Antibody edits at the surface of Mini-ribonuclease 3

The surface this antibody Fv covers on Mini-ribonuclease 3, from the Terrabacteria group, is mostly helical. It joins stretches from the early part of the sequence with the C-terminal end, and mixes aromatic and aliphatic side chains with charged ones. The structures here are computed rather than measured, so every effect on binding is a prediction.

Target sequence: MNPLECNGRTLAFLGDAVWSLAVRDFLVQEGQGKGKMLQKLSISYVSAKSQARFYSLLHEESFFTEEEEATYRRGRNGNTGSVPNNTDVVTYRMSTGFEAILGALYLENNQERIRQIWDKVRTL

Starting design: VH: EVQLVESGAEVKKPGSSVKVSCKASGDDFSILVISWVRQAPGQGLEWMGGIFVGFSTTNYAQKFQGRVTITADESTSTAYMELSSLRSEDTAVYYCARELRLGFIGEIRDAFLLVWGQGTTVTVSS VL: QSALTQPASVSGSLGQSVTISCTGSSSNIGGGYFASWYQQHPGKAPNLMIYDSNRASGVSNRFSGSKSGNTASLTISGLQAEDEADYYCSSSAGGKQIVFGGGTKLTVL

In silico complex, binder last:
């Protein structure tokens, strides 16, 4: 499917699942931990605050391509709907932009680039 | 980004135990993996074991199984390595390190030591 | 006795290139696991240089890593006096274990 056929919010919807799968696979393999620990530890990767930070740091390093930055802006500048409690609008928009990149890469079948983003975030 | 600072040098007698601390800063401690590596004088590096902090799950090298205990205290962002039944051959520099375990969905995880503490000299002598 | 075999020493002249080998088995490097490389100057902690084929942050592009079969290689080009140090390879060894090579002393002539 062509990512340009999706608005930024739709791309972020998919990207949320893509990123969450990587996070959940990692945490399940690292620990045979309790259910509480899995969800608590996942916050470090899947929260809006965390994702906004990942985008900011990777952007500062010029890690993303021009196409990926354009996709980020489609996610960031789209209609937000409801903003989660305890999250400011800017942070939520940035997290949506980050997830939109992942959603677009998934639709392009670019698993290698998704891996590169995951690996890079892990070294932060 | 992540920084590791270890406790000071120790002099111990044979048969005793030593507990070295490793204070982490600069990131979320609960998602860190802290490994311990020792180096006897003039010798190579020896991996001892590590802990995934948030799960409190440990892995130990077979050589040290039964003598080493690795723990972490999230409230102080500090990991600990305790080595019991000390012998003169346990004289070494003990390093903590941030172990990173990389791998993508469905892959085998590969580990390496991204950030190192400054090392703690432990001397075991009568 | 090390699970990974390295030469005890290598030497090279200023400005030349050297390669340090690290040979494992099917249970580590030969099984597809990363080989990683650490530099250690006397009296100092080891410092990560290479993980698989990636340079750690701040590491000069004079350092590169590769592997083929059971053997990983660290190549250092344009040798400088500061490159004189001990170099250790490591790999994962099935089941969340880490193994080190015995180390290689690099002398810059």
């Amino acid at each position: 499917m062509n990512p340009l056929e999706c608005n930024g919010r739709t791309l972020a919807f998919l990207g949320d699942a893509v990123w969450s799968l990587a996070v959940r696979d990692f945490l399940v393999q690292e620990g045979q931990g309790k259910g509480k620990m899995l969800q608590k530890l996942s916050i470090s990767y899947v929260s809006a605050k965390s994702q906004a930070r990942f985008y900011s740091l990777l952007h500062e390093e010029s890690f993303f391509t021009e196409e990926e930055e354009a996709t980020y802006r489609r996610g960031r500048n789209g209609n937000t709907g409801s903003v989660p409690n305890n999250t400011d609008v800017v942070t939520y928009r940035m997290s949506t932009g980050f997830e939109a990149i992942l959603g677009a890469l998934y639709l392009e079948n670019n698993q290698e680039r998704i891996r590169q983003i995951w690996d890079k975030v892990r070294t932060l | 980004e992540v920084q590791l600072v270890e406790s000071g040098a120790e002099v111990k007698k044979p048969g005793s135990s030593v507990k070295v601390s490793c204070k982490a800063s600069g990131d979320d401690f609960s998602i860190l993996v802290i490994s311990w590596v020792r180096q006897a004088p003039g010798q190579g590096l020896e991996w001892m074991g590590g802990i995934f902090v948030g799960f409190s799950t440990t892995n130990y090298a077979q050589k040290f199984q039964g003598r080493v205990t690795i723990t972490a205290d999230e409230s102080t962002s500090t990991a600990y390595m305790e080595l019991s039944s000390l012998r003169s051959e346990d004289t070494a520099v003990y390093y903590c390190a941030r172990e990173l375990r990389l791998g993508f969905i469905g892959e085998i995880r590969d580990a390496f030591l991204l950030v190192w503490g400054q090392g703690t000299t432990v001397t075991v002598s009568s | 006795q090390s699970a990974l075999t390295q030469p005890a020493s290598v030497s090279g002249s200023l400005g030349q290139s050297v390669t340090i080998s690290c040979t494992g088995s099917s249970s580590n490097i030969g099984g597809g696991y990363f080989a990683s490389w650490y530099q250690q100057h006397p009296g100092k902690a080891p410092n990560l240089m290479i993980y698989d084929s990636n340079r750690a942050s701040g590491v000069s592009n004079r350092f590169s890593g590769s592997k083929s079969g059971n053997t990983a290689s660290l190549t250092i080009s344009g040798l400088q006096a500061e490159d004189e140090a001990d170099y250790y390879c490591s790999s994962s060894a099935g089941g969340k274990q880490i193994v080190f090579g015995g180390g290689t002393k690099l002398t810059v002539l």

Residues are numbered sequentially along each chain, without an antibody numbering scheme. Each trial modifies the best design so far, initially the starting design, and is compared with it.

Trial 1. Problem: Is heavy-chain G103D+L114I with light-chain Y51H enhancing, neutral or detrimental for affinity? Solution: Detrimental, by prediction, so the edits are dropped. In CDR-H3, heavy-chain D103 keeps its backbone hydrogen bond to target W118 but brings a negative charge near target D25, suggesting repulsion. The salt bridge from heavy-chain E107 to target R115 also disappears. Heavy-chain I114 moves into closer contact with target T123, while light-chain H51 loses the tyrosine's faint contact there.

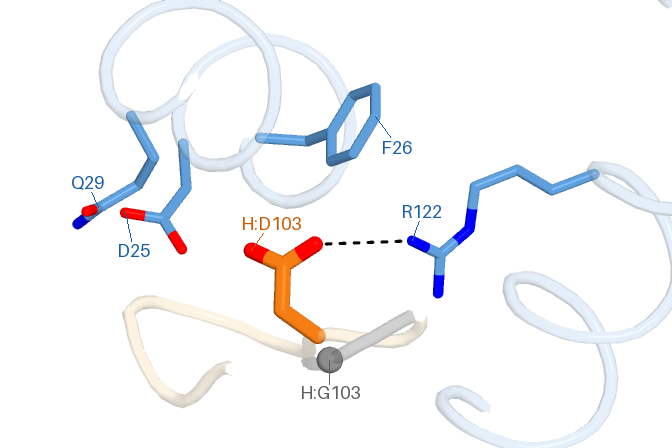
Heavy-chain G103D, with the old side chain gray, the new one orange, and target D25, F26, Q29 and R122 blue. Each close-up shows one of several predicted models, with close polar atoms joined by dashes; the text follows the consensus of the predictions, so the two can differ.

Trial 2. Problem: Does binding get worse or better with heavy-chain S30L+F104Y? Solution: Better, the prediction says, and both edits carry forward. Heavy-chain Y104 preserves the ring's contacts with target I114, R115 and W118, adds target A22, and hydrogen-bonds to target Q111, a bond that phenylalanine's side chain cannot offer. In CDR-H1, the serine only brushes target L41, whereas the longer leucine lies against target K40, which also gains a salt bridge with heavy-chain E74. Either edit could account for the improvement.

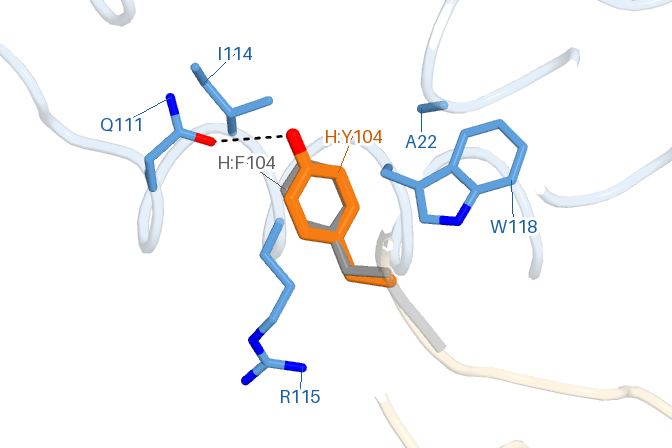
Heavy-chain F104Y with target A22, Q111, I114, R115 and W118.

Trial 3. Problem: How does heavy-chain D28Y+R98A+G103D look for binding? Solution: Very poor; predicted binding deteriorates sharply, and the edits are discarded. The variant cannot be placed reliably on the target, so only the old contacts offer clues. Alanine cannot reproduce the hydrogen bonds from heavy-chain R98 to the backbone of target R122 and L124, and the new aspartate may again repel target D25. Heavy-chain D28 has only marginal contact with target S44 to lose.

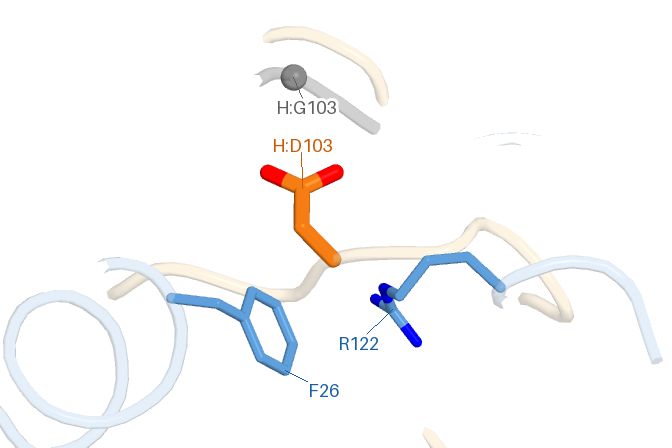
Heavy-chain G103D, laid onto the earlier design's pose, with target F26 and R122.

Trial 4. Problem: Relative to the best design so far, is heavy-chain I105V+I108K a tighter or a looser binder? Solution: Looser, as modelled, and neither edit stays. Heavy-chain I105 rests against target L21, A22 and D25, while valine, a carbon smaller, only grazes the last of these. Heavy-chain position 108 has no lasting target contact before or after, so lost packing is the more visible explanation.

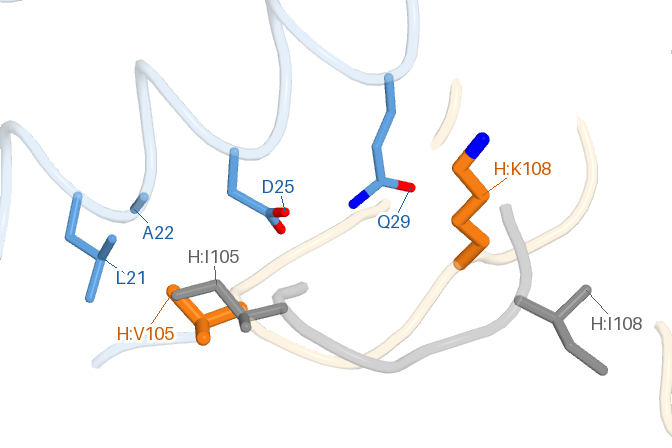
Heavy-chain I105V+I108K with target L21, A22, D25 and Q29.

Trial 5. Problem: If the binder carries heavy-chain Y104F+E107A, does its binding get stronger? Solution: No, it is predicted to weaken, and the pair is set aside. Phenylalanine retains the ring's packing but lacks the hydroxyl for bonding to target Q111. Alanine gives up both the glutamate's salt bridge and its packing with target R115. The two losses cannot be weighed separately.

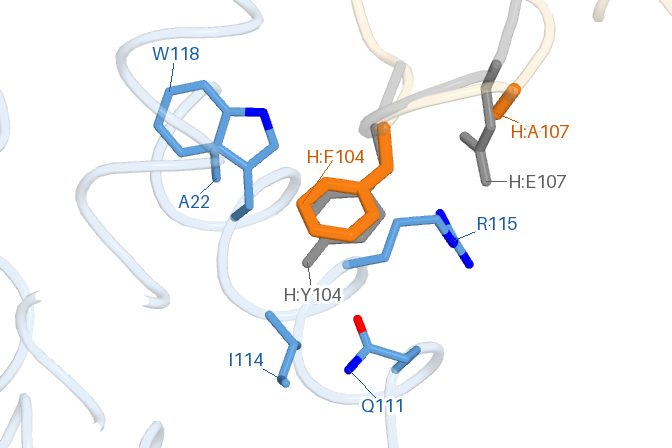
Heavy-chain Y104F+E107A with target A22, Q111, I114, R115 and W118.

Trial 6. Problem: A quick check on heavy-chain L100D+Y104L: gain, loss or wash? Solution: A large predicted loss, so nothing carries forward. No dependable bound arrangement emerges. Aspartate probably cannot replace the nonpolar contact of heavy-chain L100 with target R122 and T123, despite the arginine's opposite charge. The other edit removes both the broad ring lying against target W118 and its neighbours and the hydroxyl that reaches target Q111.

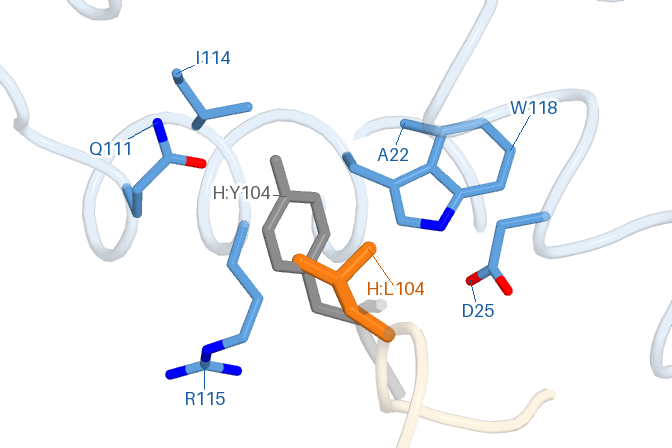
Heavy-chain Y104L with target A22, D25, Q111, I114, R115 and W118.

Trial 7. Problem: Is the effect of heavy-chain F52N+G54E+L114V on affinity enhancing, neutral or detrimental? Solution: Strongly detrimental in the prediction, and the edits are dropped. The variant's placement is uncertain. In CDR-H2, asparagine removes a ring that rests on target F26 and E30, while glutamate adds bulk and charge near nonpolar target M37 and L41; both are plausible costs. Heavy-chain L114 only skims target T123 beforehand.

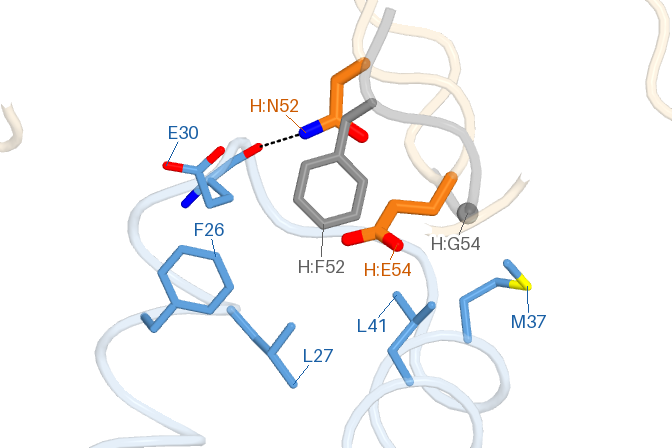
Heavy-chain F52N+G54E with target F26, L27, E30, M37 and L41.

Trial 8. Problem: Does heavy-chain I31T+R101F make binding worse or better? Solution: Worse, as computed, so the best design so far stands. The smaller, more polar threonine reduces the isoleucine's packing against target S44 and Y45 to glancing contact. Heavy-chain F101 keeps the backbone hydrogen bond to target R122 and lies against target F26 and E30, but forfeits the salt bridge to that glutamate. The new packing apparently fails to cover these losses.

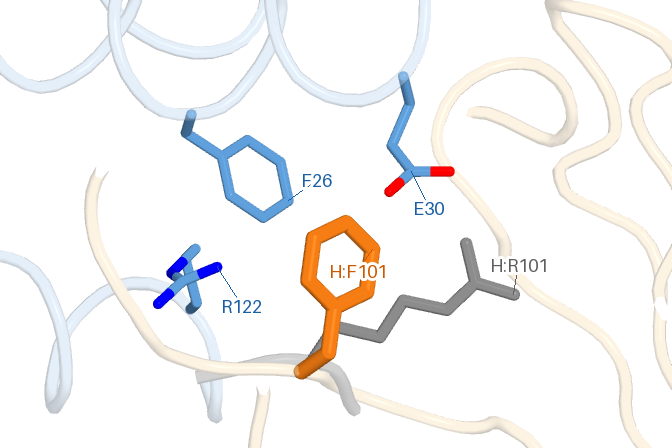
Heavy-chain R101F with target F26, E30 and R122.

Trial 9. Problem: How does binding look with heavy-chain L30I+G54L+I105L? Solution: Very poor; modelled binding falls steeply, and no edit is kept. Heavy-chain I30 still meets target K40, and heavy-chain L105 trades contact with target A22 for a backbone hydrogen bond to target D25. Heavy-chain L54 now presses against target M37 and L41, but neighbouring heavy-chain F55 loses the latter, suggesting crowding. Heavy-chain R109 also loses its salt bridge to target D25 and its contact with target F26.

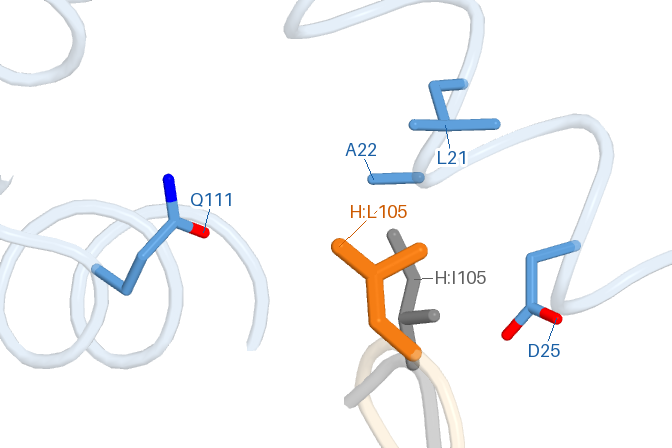
Heavy-chain I105L with target L21, A22, D25 and Q111.

Trial 10. Problem: Does heavy-chain V33I+T57K bind more tightly or more loosely than the best design so far? Solution: More tightly, by prediction, and both edits carry forward. Heavy-chain position 33 makes no consistent target contact either way. The lysine exchanges the threonine's packing against target K34 for light contact with target E30, G31 and Q32, where a positive charge may suit the glutamate. Heavy-chain F55 picks up target K34, and the backbone of heavy-chain G103 bonds to target D119. The direct contacts explain little, so the benefit may be partly indirect.

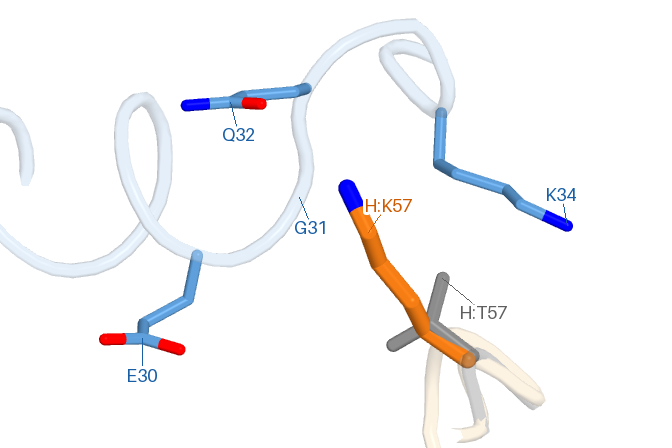
Heavy-chain T57K with target E30, G31, Q32 and K34.

Trial 11. Problem: With heavy-chain G54Y+Y104F+L114I, does binding get stronger? Solution: No, it is expected to weaken greatly, and the edits are discarded. Heavy-chain Y54 settles against target M37 and L41 and bonds to the methionine's backbone, yet heavy-chain L30 and I31 lose their packing with target K40, S44 and Y45. Bulk in place of glycine again seems to disturb neighbours. Heavy-chain F104 also lacks the bond to target Q111, while heavy-chain I114 preserves contact with target T123.

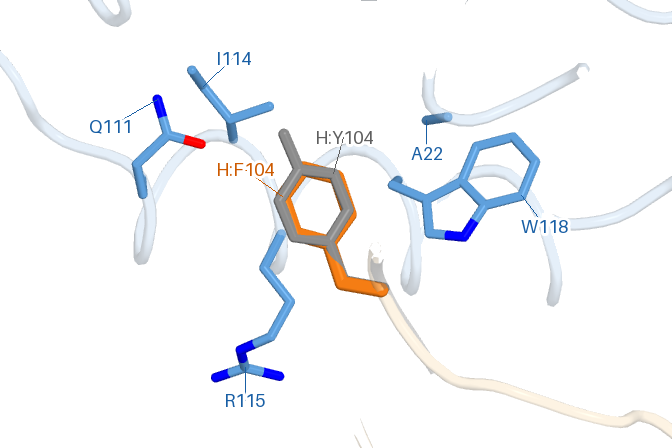
Heavy-chain Y104F with target A22, Q111, I114, R115 and W118.

Trial 12. Problem: Is heavy-chain F52Y+L100V+E107Q a gain, a loss or a wash? Solution: A predicted gain, and all three edits carry forward. Heavy-chain Q107 still lies along target R115, giving up the salt bridge but also removing a negative charge near target D119, which may offset that cost. Heavy-chain Y52 retains target F26 and E30, and heavy-chain V100 retains target R122 while releasing target T123. Elsewhere, heavy-chain R98 bonds to that threonine's backbone, and heavy-chain R101 and R109 gain packing with target F26 and Q29, respectively. No single edit can be credited.

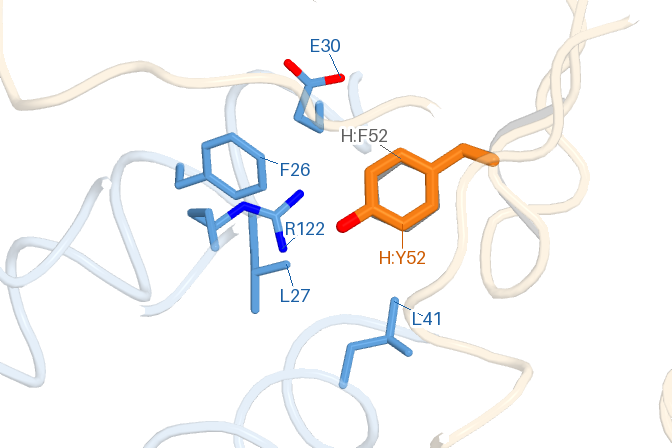
Heavy-chain F52Y with target F26, L27, E30, L41 and R122.

Trial 13. Problem: Does heavy-chain R98Q+I105V count as enhancing, neutral or detrimental? Solution: Detrimental to predicted affinity, so neither edit stays. Heavy-chain R98 hydrogen-bonds to the backbone of target R122, T123 and L124, and the shorter, neutral glutamine apparently cannot hold this chain end. Valine keeps the isoleucine's contacts with target L21 and D25 but misses target A22.

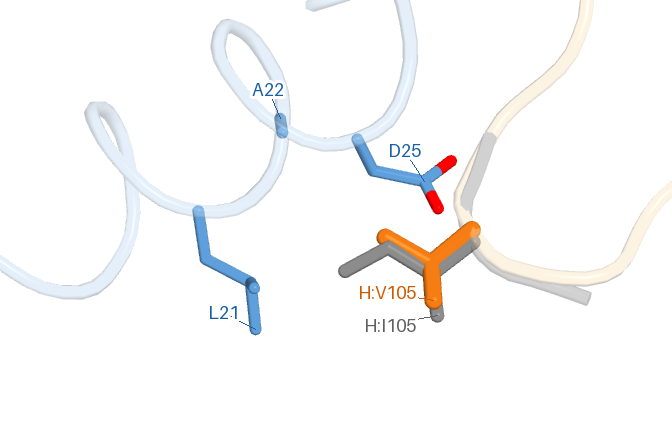
Heavy-chain I105V with target L21, A22 and D25.

Trial 14. Problem: Is binding worse or better with heavy-chain I31W+F55V? Solution: Much worse, as modelled, and the pair is dropped. Tryptophan spreads well beyond the isoleucine's contact with target Y45, reaching target V23, F26, L27 and L41 and bonding to target S44. Valine, however, meets only target G31 and G33, abandoning the nonpolar patch of target L27, M37, L38 and L41 that heavy-chain F55 covers. Heavy-chain R101 also loses its backbone bond to target R122. The tryptophan may fail to compensate, or may itself disrupt the fit.

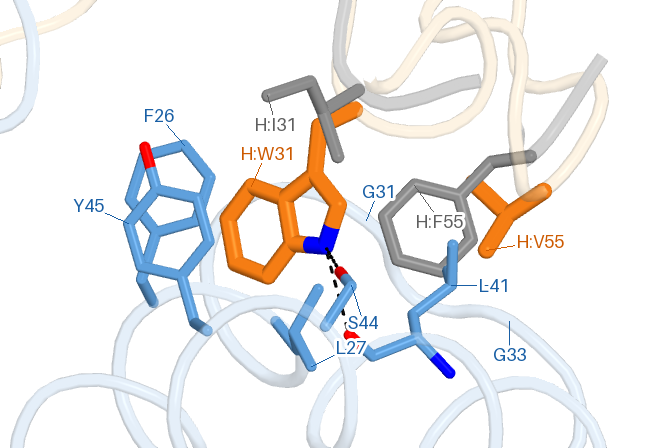
Heavy-chain F55V+I31W with target F26, L27, G31, G33, L41, S44 and Y45.

Trial 15. Problem: What is the outlook for binding with heavy-chain F55R+Y104H? Solution: Very poor; computed binding deteriorates markedly, and the edits are set aside. Arginine bonds to the backbone of target L27 and meets target G31, but loses the phenylalanine's hydrophobic packing. The smaller histidine keeps only target R115 among the tyrosine's partners. Both sites appear to prefer a larger nonpolar face than these residues offer.

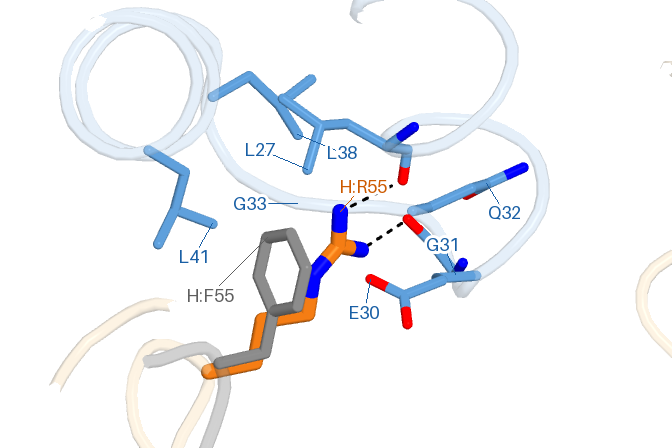
Heavy-chain F55R with target L27, E30, G31, Q32, G33, L38 and L41.

Trial 16. Problem: Against the best design so far, is heavy-chain R98H+G103H+Y104G tighter or looser? Solution: Looser in the prediction, so nothing is kept. Heavy-chain H98 loses the bonds to the target's C-terminal backbone, heavy-chain G104 holds none of the tyrosine's contacts, and heavy-chain I105 leaves target L21 and D25. Heavy-chain H103 replaces the bond to target W118 with bonds to target D25 and D119 and packing against target F26, which may cushion the loss.

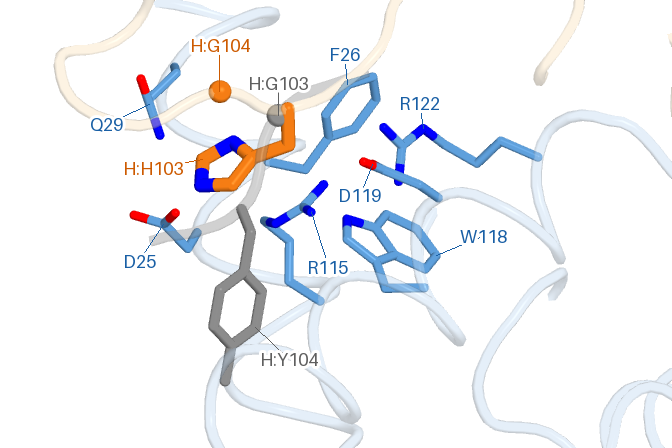
Heavy-chain G103H+Y104G with target D25, F26, Q29, R115, W118, D119 and R122.

Trial 17. Problem: If the binder carries heavy-chain L30G+Y52F+F112Y, does binding strengthen? Solution: No, it is predicted to weaken, and the edits are dropped. Glycine has no side chain to replace the leucine's contact with target K40. Heavy-chain F52 still meets target F26 and E30, and heavy-chain position 112 only brushes target T123 either way. Indirect losses may contribute: heavy-chain K57 loses a bond to the backbone of target E30, and heavy-chain R101 and Y104 lose packing with target F26 and W118, respectively.

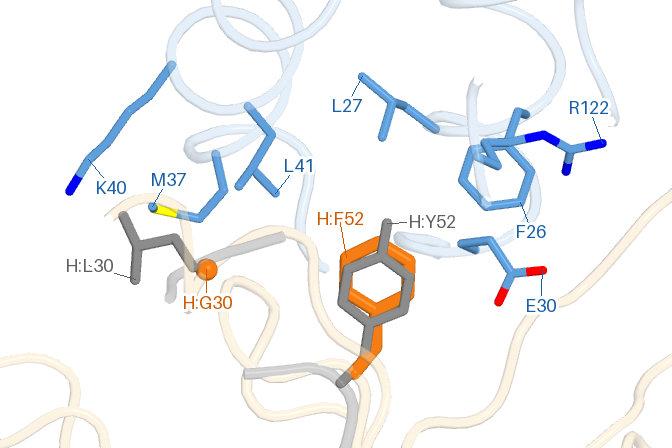
Heavy-chain Y52F+L30G with target F26, L27, E30, M37, K40, L41 and R122.

The best design overall comes from trial 12 and carries heavy-chain S30L+V33I+F52Y+T57K+L100V+F104Y+E107Q. It ranks far above the start in predicted binding, and its interface is modelled with confidence.

Final design: VH: EVQLVESGAEVKKPGSSVKVSCKASGDDFLILIISWVRQAPGQGLEWMGGIYVGFSKTNYAQKFQGRVTITADESTSTAYMELSSLRSEDTAVYYCAREVRLGYIGQIRDAFLLVWGQGTTVTVSS VL: QSALTQPASVSGSLGQSVTISCTGSSSNIGGGYFASWYQQHPGKAPNLMIYDSNRASGVSNRFSGSKSGNTASLTISGLQAEDEADYYCSSSAGGKQIVFGGGTKLTVL

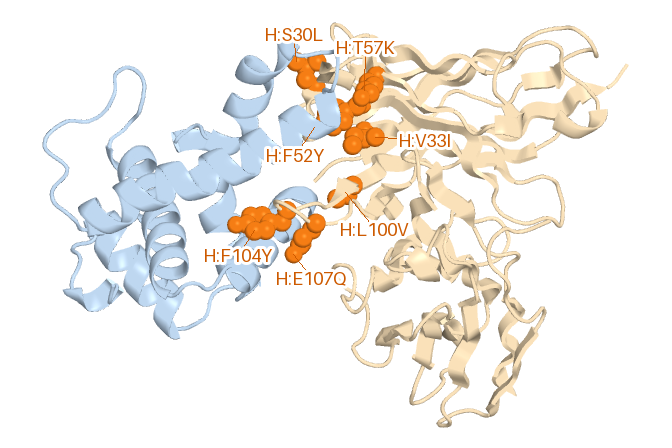
The whole final complex, with the target pale blue, the binder pale orange, and side chains that differ from the start as orange spheres.

What does this target want from a binder? Since every trial combines edits, preferences at single positions are inferences. The predictions favor two aromatic anchors: heavy-chain F55 on target L27, M37, L38 and L41, and heavy-chain Y104 on target A22, I114, R115 and W118, with its hydroxyl reaching target Q111. Around them, they favor an aromatic heavy-chain Y52 against target F26, and aliphatic heavy-chain L30, I31 and I105 against target K40, Y45 and L21, respectively.

For polar contacts, the predictions favor long, positive side chains: heavy-chain R98 at the target's C-terminal backbone, heavy-chain K57 at the backbone of target E30 and Q32, and heavy-chain R101 paired with target E30, which light-chain K96 also meets. Neutral glutamine serves at heavy-chain position 107, near oppositely charged target R115 and D119.

The predictions disfavor shrinking or charging the anchors, shortening heavy-chain R98 or I105, and placing aspartate at heavy-chain position 103 near target D25. They also disfavor filling the space at heavy-chain G54, where a larger side chain can gain contacts while its neighbours lose theirs.